Editing a minibinder against a Hymenobacter DUF7674 protein

The target, a DUF7674 domain-containing protein from Hymenobacter: MIPQAVNIEFSQGHINKVFVALTSTDEELRNYFSKYIHNEYDDDLSERLYYLDIAEIARFLVDKVEMEQTIFFQDLFAQIEVILSKCDSYVDELVVFGLFESIQNNCSHRATDYYYSFDKWLHPISKQKWDGLIDRWEGEDWRDKGIDS

The starting minibinder, 94 residues long: DEDEDAEARLKKIVARFESVERMLRSEIKAQKGKGGVSEKTKSRILRAYNEYVDQVLRKSDADEDDLSEEELEEIQEIIEEGQDIIEEEVEKLN

The predicted pose of the binder on its target:
């Protein structure tokens, strides 16, 4: 039997803690997300779709990128790094394939850069996972080659 | 040159469709452990998939003039295969 000594603060069983941590970084984001939840679920939260919910946060964030209203991103991405450092595999996948990938998708269909423009906010764990998404189609040398720079 | 630029665009477009599929399959995977998934929720997942695919497709249409008929056919096959996978997986939710 292999002992597990992992400090998990963000887990599937306490998923709302993830959304509170993300949305508490900005009052407008918090209000937006609260309104979205009310509209989508009419306060019946028994069948939450967390990948769709976090994708809605991604949409809000890219709207803010386009408006150049990203001052809170420093706090937001610091919280994302904390989550990734203390999460189970479900939350890890939700952040990477739900949040990061949705941000990249939203940037892509709006012709907004996502290869380099987030570098100033990405902490080490986040950057590794963010780059890993792009590596899938570009290979691992796209930064060295200046792809999409 | 022109062929390399079109190939690079196709690669990015394909990655975007694959990203949409991965996201919705991840949602479906999360629902499998719950039991009791309503038809409303199943429909919402299917509708979300179709909406995200439509967003990617509309962006691809803006760049369509640079893609060959073979490349456009490849995109259509990816969309159809992805849609079949998502529909099948959603139908399996109790």
């Amino acid at each position: 039997m292999i002992p597990q000594a992992v400090n998990i603060e963000f887990s599937q069983g306490h998923i709302n803690k993830v959304f509170v941590a993300l949305t508490s970084t900005d009052e407008e984001l918090r209000n937006y997300f609260s309104k979205y939840i009310h509209n989508e679920y009419d306060d019946d939260l028994s069948e939450r779709l967390y990948y769709l919910d976090i994708a809605e946060i991604a949409r809000f964030l890219v709207d803010k990128v386009e408006m150049e209203q990203t001052i809170f991103f420093q706090d937001l991405f610091a919280q994302i790094e904390v989550i990734l450092s203390k999460c189970d595999s479900y939350v890890d996948e939700l952040v990477v394939f739900g949040l990061f990938e949705s941000i990249q998708n939203n940037c892509s269909h709006r012709a907004t850069d996502y290869y380099y423009s987030f570098d100033k906010w990405l902490h080490p764990i986040s950057k590794q996972k963010w780059d890993g998404l792009i590596d899938r189609w570009e290979g691992e040398d796209w930064r060295d080659k200046g792809i999409d720079s | 040159d022109e062929d390399e630029d079109a190939e690079a665009r196709l690669k990015k477009i394909v990655a975007r469709f694959e990203s949409v599929e991965r996201m919705l399959r991840s949602e479906i995977k999360a629902q499998k452990g719950k039991g009791g998934v309503s038809e409303k929720t199943k429909s919402r997942i299917l509708r979300a998939y179709n909406e995200y695919v439509d967003q990617v497709l509309r962006k691809s249409d803006a760049d369509e003039d640079d893609l060959s008929e073979e490349e456009l056919e490849e995109i259509q096959e990816i969309i159809e295969e992805g849609q079949d996978i998502i529909e099948e997986e959603v139908e399996k939710l109790n």

Two binder helices and a loop lie across a mostly helical site. The target offers a loop at E47 to L49, hydrophobic side chains such as Y51, L52, F97 and W137, and charges including E40, R59 and E101. All structures and binding changes here are computational predictions, not observations.

Each variant is built on the running best. In every contact described, the binder's residue comes first and its partners belong to the target.

1. R22→K replaces a first-helix arginine that rests on F97 and forms a salt bridge with E101. With this edit, the binder is predicted to bind far worse. The lysine only grazes F97, the bridge disappears and the binder shifts. Arginine's longer reach and flat tip may be what lets it engage both partners.

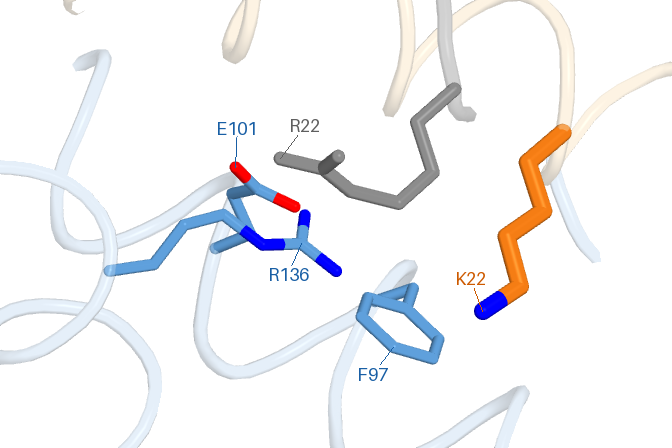
R22→K, with the old side chain gray, the new one orange, and target F97, E101 and R136 blue. In every panel, a dashed line is a polar contact in that particular model; the description keeps to bonds found in a majority of the models.

2. S19→I, S26→L and R44→K change serines touching E101 and Y51, respectively, and a second-helix arginine that pairs with E40 and hydrogen-bonds to Y36 and Y41. They render the binder much less potent in the model. K44 keeps the salt bridge but loses both tyrosines, and the binder shifts. I19 settles against F97 and E101, perhaps crowding R22, which loses its bridge to E101.

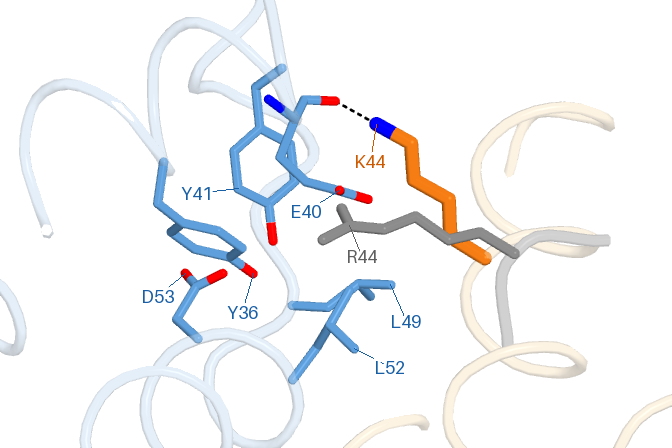
R44→K beside target Y36, E40 and Y41.

3. K12→E, E27→Y and T41→I alter a peripheral lysine, a glutamate bonded to the backbone of Y50, Y51 and L52, and a threonine bonded to E47. The expected effect is far weaker binding. The binder cannot be placed reliably, so there are no new contacts to interpret.

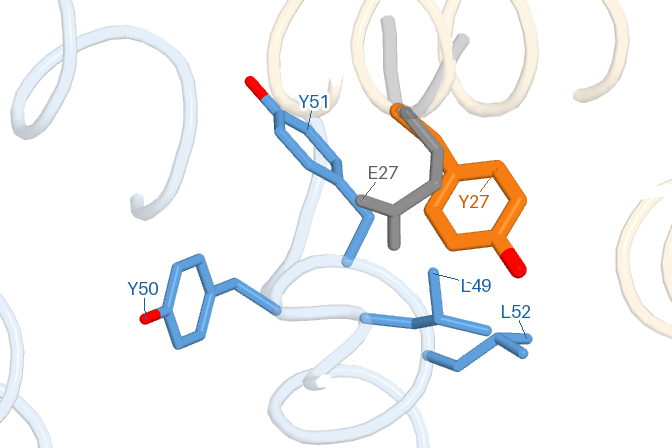
E27→Y with target L49, Y50, Y51 and L52.

4. S26→L alone changes the first-helix serine lying against Y51. Predicted target engagement improves, and this becomes the running best. Leucine keeps Y51 and also reaches F97, suggesting that a larger, nonpolar side chain suits the space by these two rings.

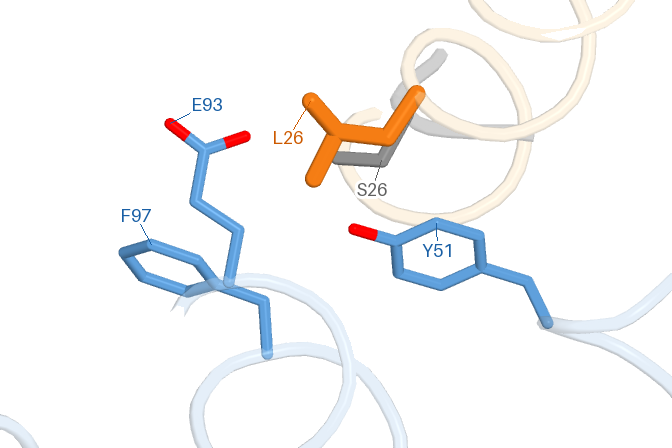
S26→L among target Y51, E93 and F97.

5. E27→H, A30→M and Q55→N replace the backbone-binding glutamate, an alanine brushing Y90 and a glutamine bonded to R59. Together they strongly disfavor modelled binding. M30 nestles against Y51 and Y90, but H27 loses the backbone hydrogen bonds and N55 lets go of R59. The added packing apparently cannot make up for those polar contacts.

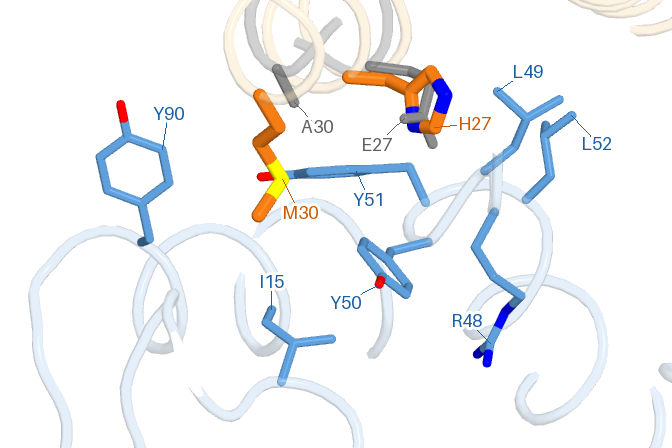
E27→H and A30→M near target L49, Y51 and Y90.

6. S38→R, T41→Y and A48→S change two residues that hydrogen-bond to E47, in and just after the binder's loop, and an alanine against L52. The binder ends up with worse predicted binding. R38 forms salt bridges with D42 and E47, the new tyrosine leaves E47 and L49, and S48 stays on L52. I45 also loses L49, so the added bulk may spoil a close fit.

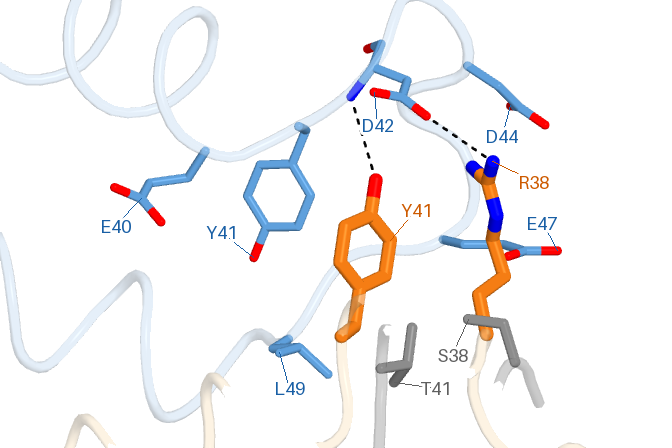
T41→Y and S38→R near target Y41, D42 and E47.

7. T41→S removes a methyl group from the threonine touching E47 and L49. This leaves the binder about equally potent in the model. Serine keeps the hydrogen bond and gives up L49, so the methyl seems dispensable. The edit is not carried forward.

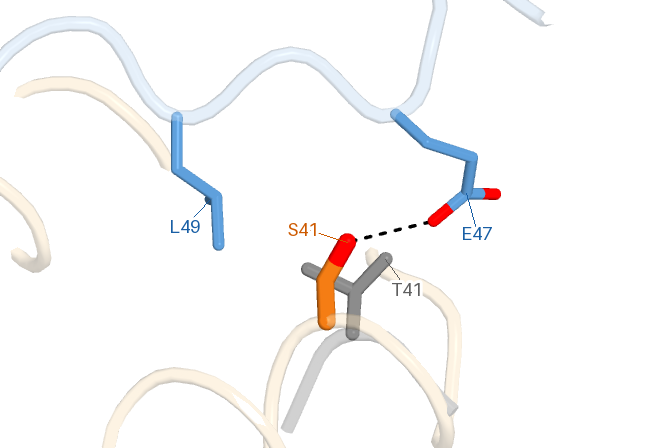
T41→S beside target E47 and L49.

8. R16→Q, R44→Q and Y52→W replace an arginine bonded to S108 and Y114, the arginine paired with E40, and a tyrosine against A55 and R59. Binding is expected to get much weaker. Q16 keeps S108 but loses Y114, Q44 bonds to E40's backbone, and W52 trades R59 for L52. Removing two positive charges may matter, though no edit is isolated.

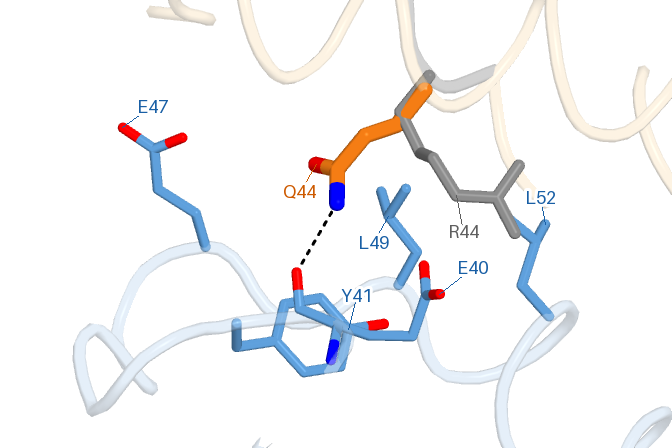
R44→Q with target E40, L49 and L52.

9. A15→Q, R44→K and Q55→E change residues that meet W137, E40 and R59, respectively. Computed engagement is comparable to the running best, which stays unchanged. Q15 remains on W137, K44 exchanges its salt bridge for a backbone hydrogen bond, and E55 pairs with R59. One bridge gained may offset one lost.

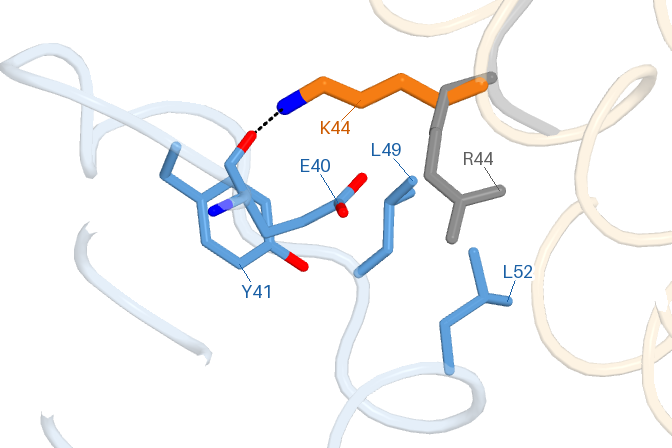
R44→K near target E40, Y41 and L49.

10. E27→F replaces only the first-helix glutamate bonded to the backbone of Y50 and Y51. The edit is predicted to disfavor binding heavily. Phenylalanine merely brushes Y51 and L52. A carboxylate can accept hydrogen bonds from the exposed backbone NH groups where a target helix begins, and this is probably the job the ring cannot do.

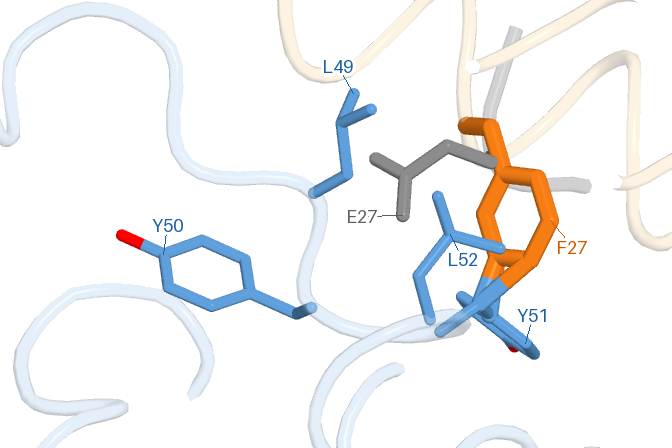
E27→F beside target L49, Y50, Y51 and L52.

11. S19→K, Q55→E and D63→Q change a serine bonded to E101, a glutamine bonded to R59 and a second-helix aspartate with no lasting contact. The binder ends up binding better in the model, and all three edits join L26 in the running best. K19 stretches across E101, N105 and W137, E55 forms a salt bridge with R59, and Q63 bonds to S108's backbone while touching A111. Wider coverage and better charge matching may both help, but the credit cannot be divided.

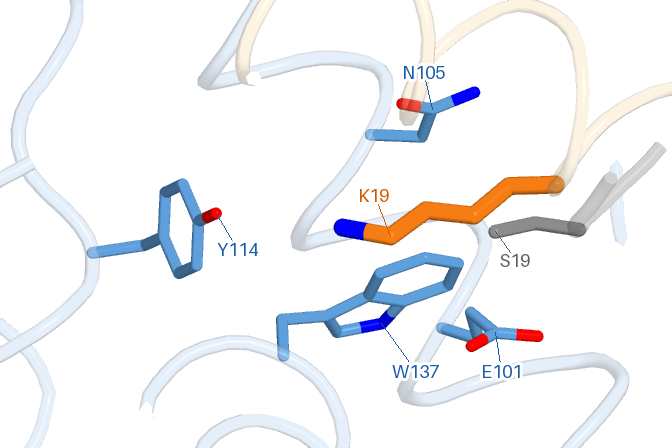
S19→K among target E101, N105 and W137.

12. R16→N, R22→K and R44→K replace three arginines: one spanning N105, S108 and H109, one on F97 and E101, and one paired with E40. They render the binder less potent by prediction. N16 loses N105, K22 keeps a bridge to E101 but loses F97, and K44 gives up its bridge to E40. Shorter side chains seem less able to serve several partners at once.

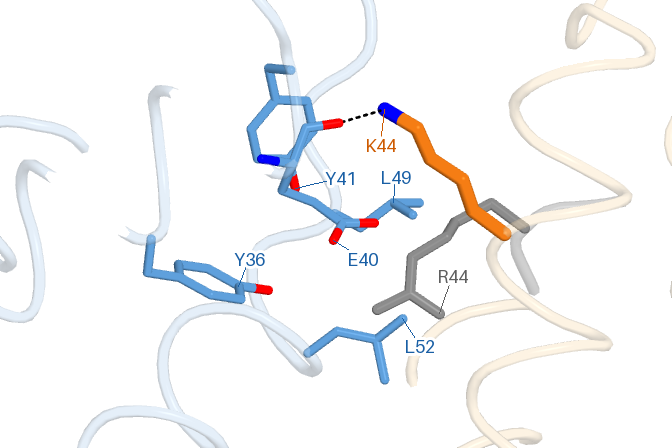
R44→K with target Y36, E40 and L49.

13. A15→V, E18→D and Q63→N alter an alanine on W137, a glutamate skimming that ring and the glutamine bonded to S108's backbone. The expected effect is weaker binding. V15 stays on W137, D18 has no steady partner, and N63 bonds to H109's backbone instead. R16 also loses contacts with N105 and S108, so a looser fit there may be responsible.

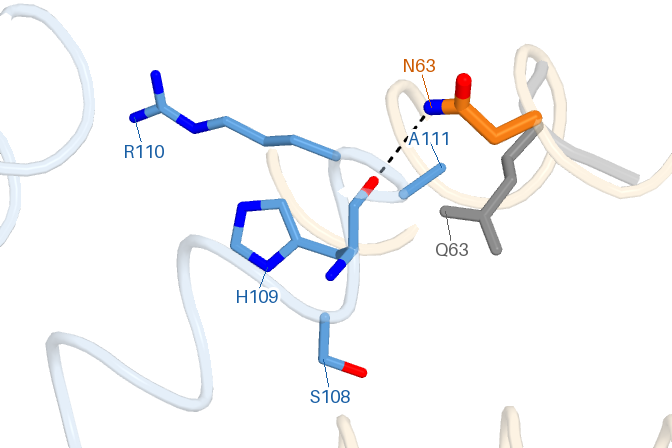
Q63→N near target S108, H109 and A111.

14. A15→R puts a long, charged side chain where alanine meets W137. Predicted engagement is on a par with the running best, so alanine stays. The arginine adds a bond to W137's backbone and a salt bridge with E138. At the rim of the site, competition from water may make such contacts worth little.

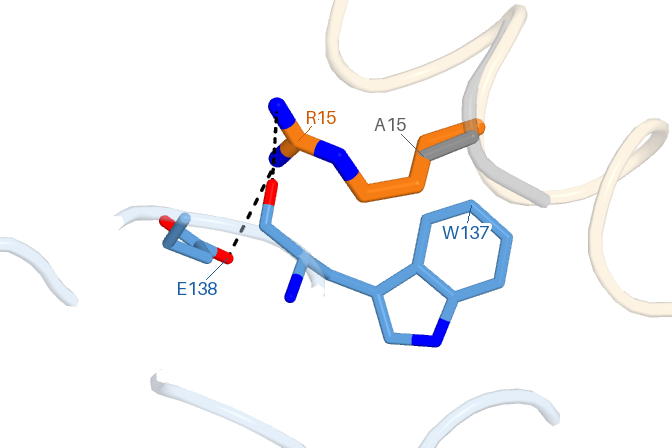
A15→R beside target W137 and E138.

15. R16→F, L26→I and E27→D change the arginine bonded to S108, the leucine on Y51 and F97, and the backbone-binding glutamate. These first-helix edits disfavor computed binding. D27 keeps the backbone bonds, but F16 loses S108 and I26 loses F97, as does R22. Those losses are plausible causes, although the shorter acid could also contribute.

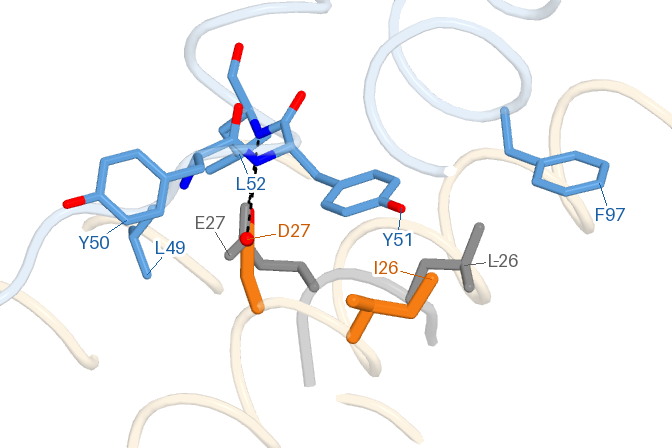
E27→D and L26→I with target Y50, Y51, L52 and F97.

16. A15→V, Q31→A and Y52→K replace the alanine on W137, a glutamine touching L49 and R48's backbone, and the tyrosine against R59. The binder is predicted to bind about as well as before, and the edits are not kept. V15 holds W137, A31 falls out of contact, and K52 sits near the like charge of R59. New packing by M23 on Y51 and A55 may compensate.

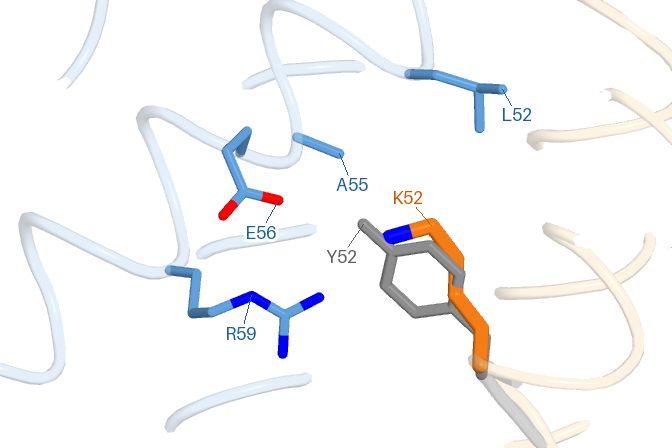
Y52→K near target A55, E56 and R59.

The best design overall is variant 11, which carries S19→K, S26→L, Q55→E and D63→Q and is predicted to bind better than the start: DEDEDAEARLKKIVARFEKVERMLRLEIKAQKGKGGVSEKTKSRILRAYNEYVDEVLRKSDAQEDDLSEEELEEIQEIIEEGQDIIEEEVEKLN

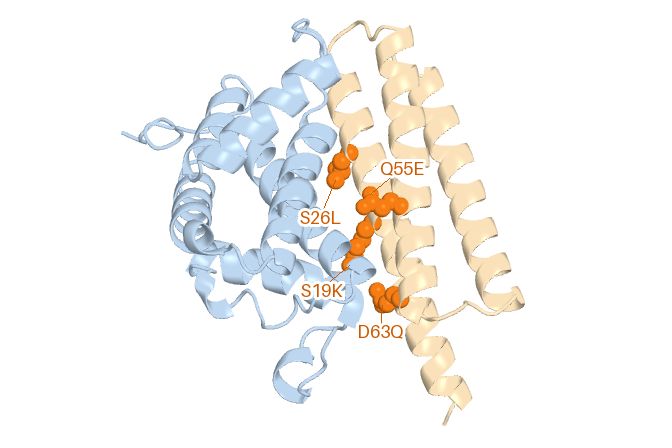
The final complex, with the target pale blue, the binder pale orange and side chains that differ from the start as orange spheres.

The predictions favor a binder whose first helix supplies three things: a carboxylate at 27 for the target's Y50 to L52 backbone, arginine at 22 for F97 and E101, and leucine at 26 for Y51 and F97. Single edits support each of these. Combined edits suggest, less firmly, keeping R16 and K19 against the target helix bearing N105, R44 opposite E40, E55 opposite R59, and Q63 beside S108.

Binder position 15 appears permissive, 31 and 52 tolerate some change, and 41 accepts either serine or threonine. The predictions argue against rings at 27, lysine at 22 and, more tentatively, bulky side chains at 38 and 41, where the binder meets the target's E47 loop.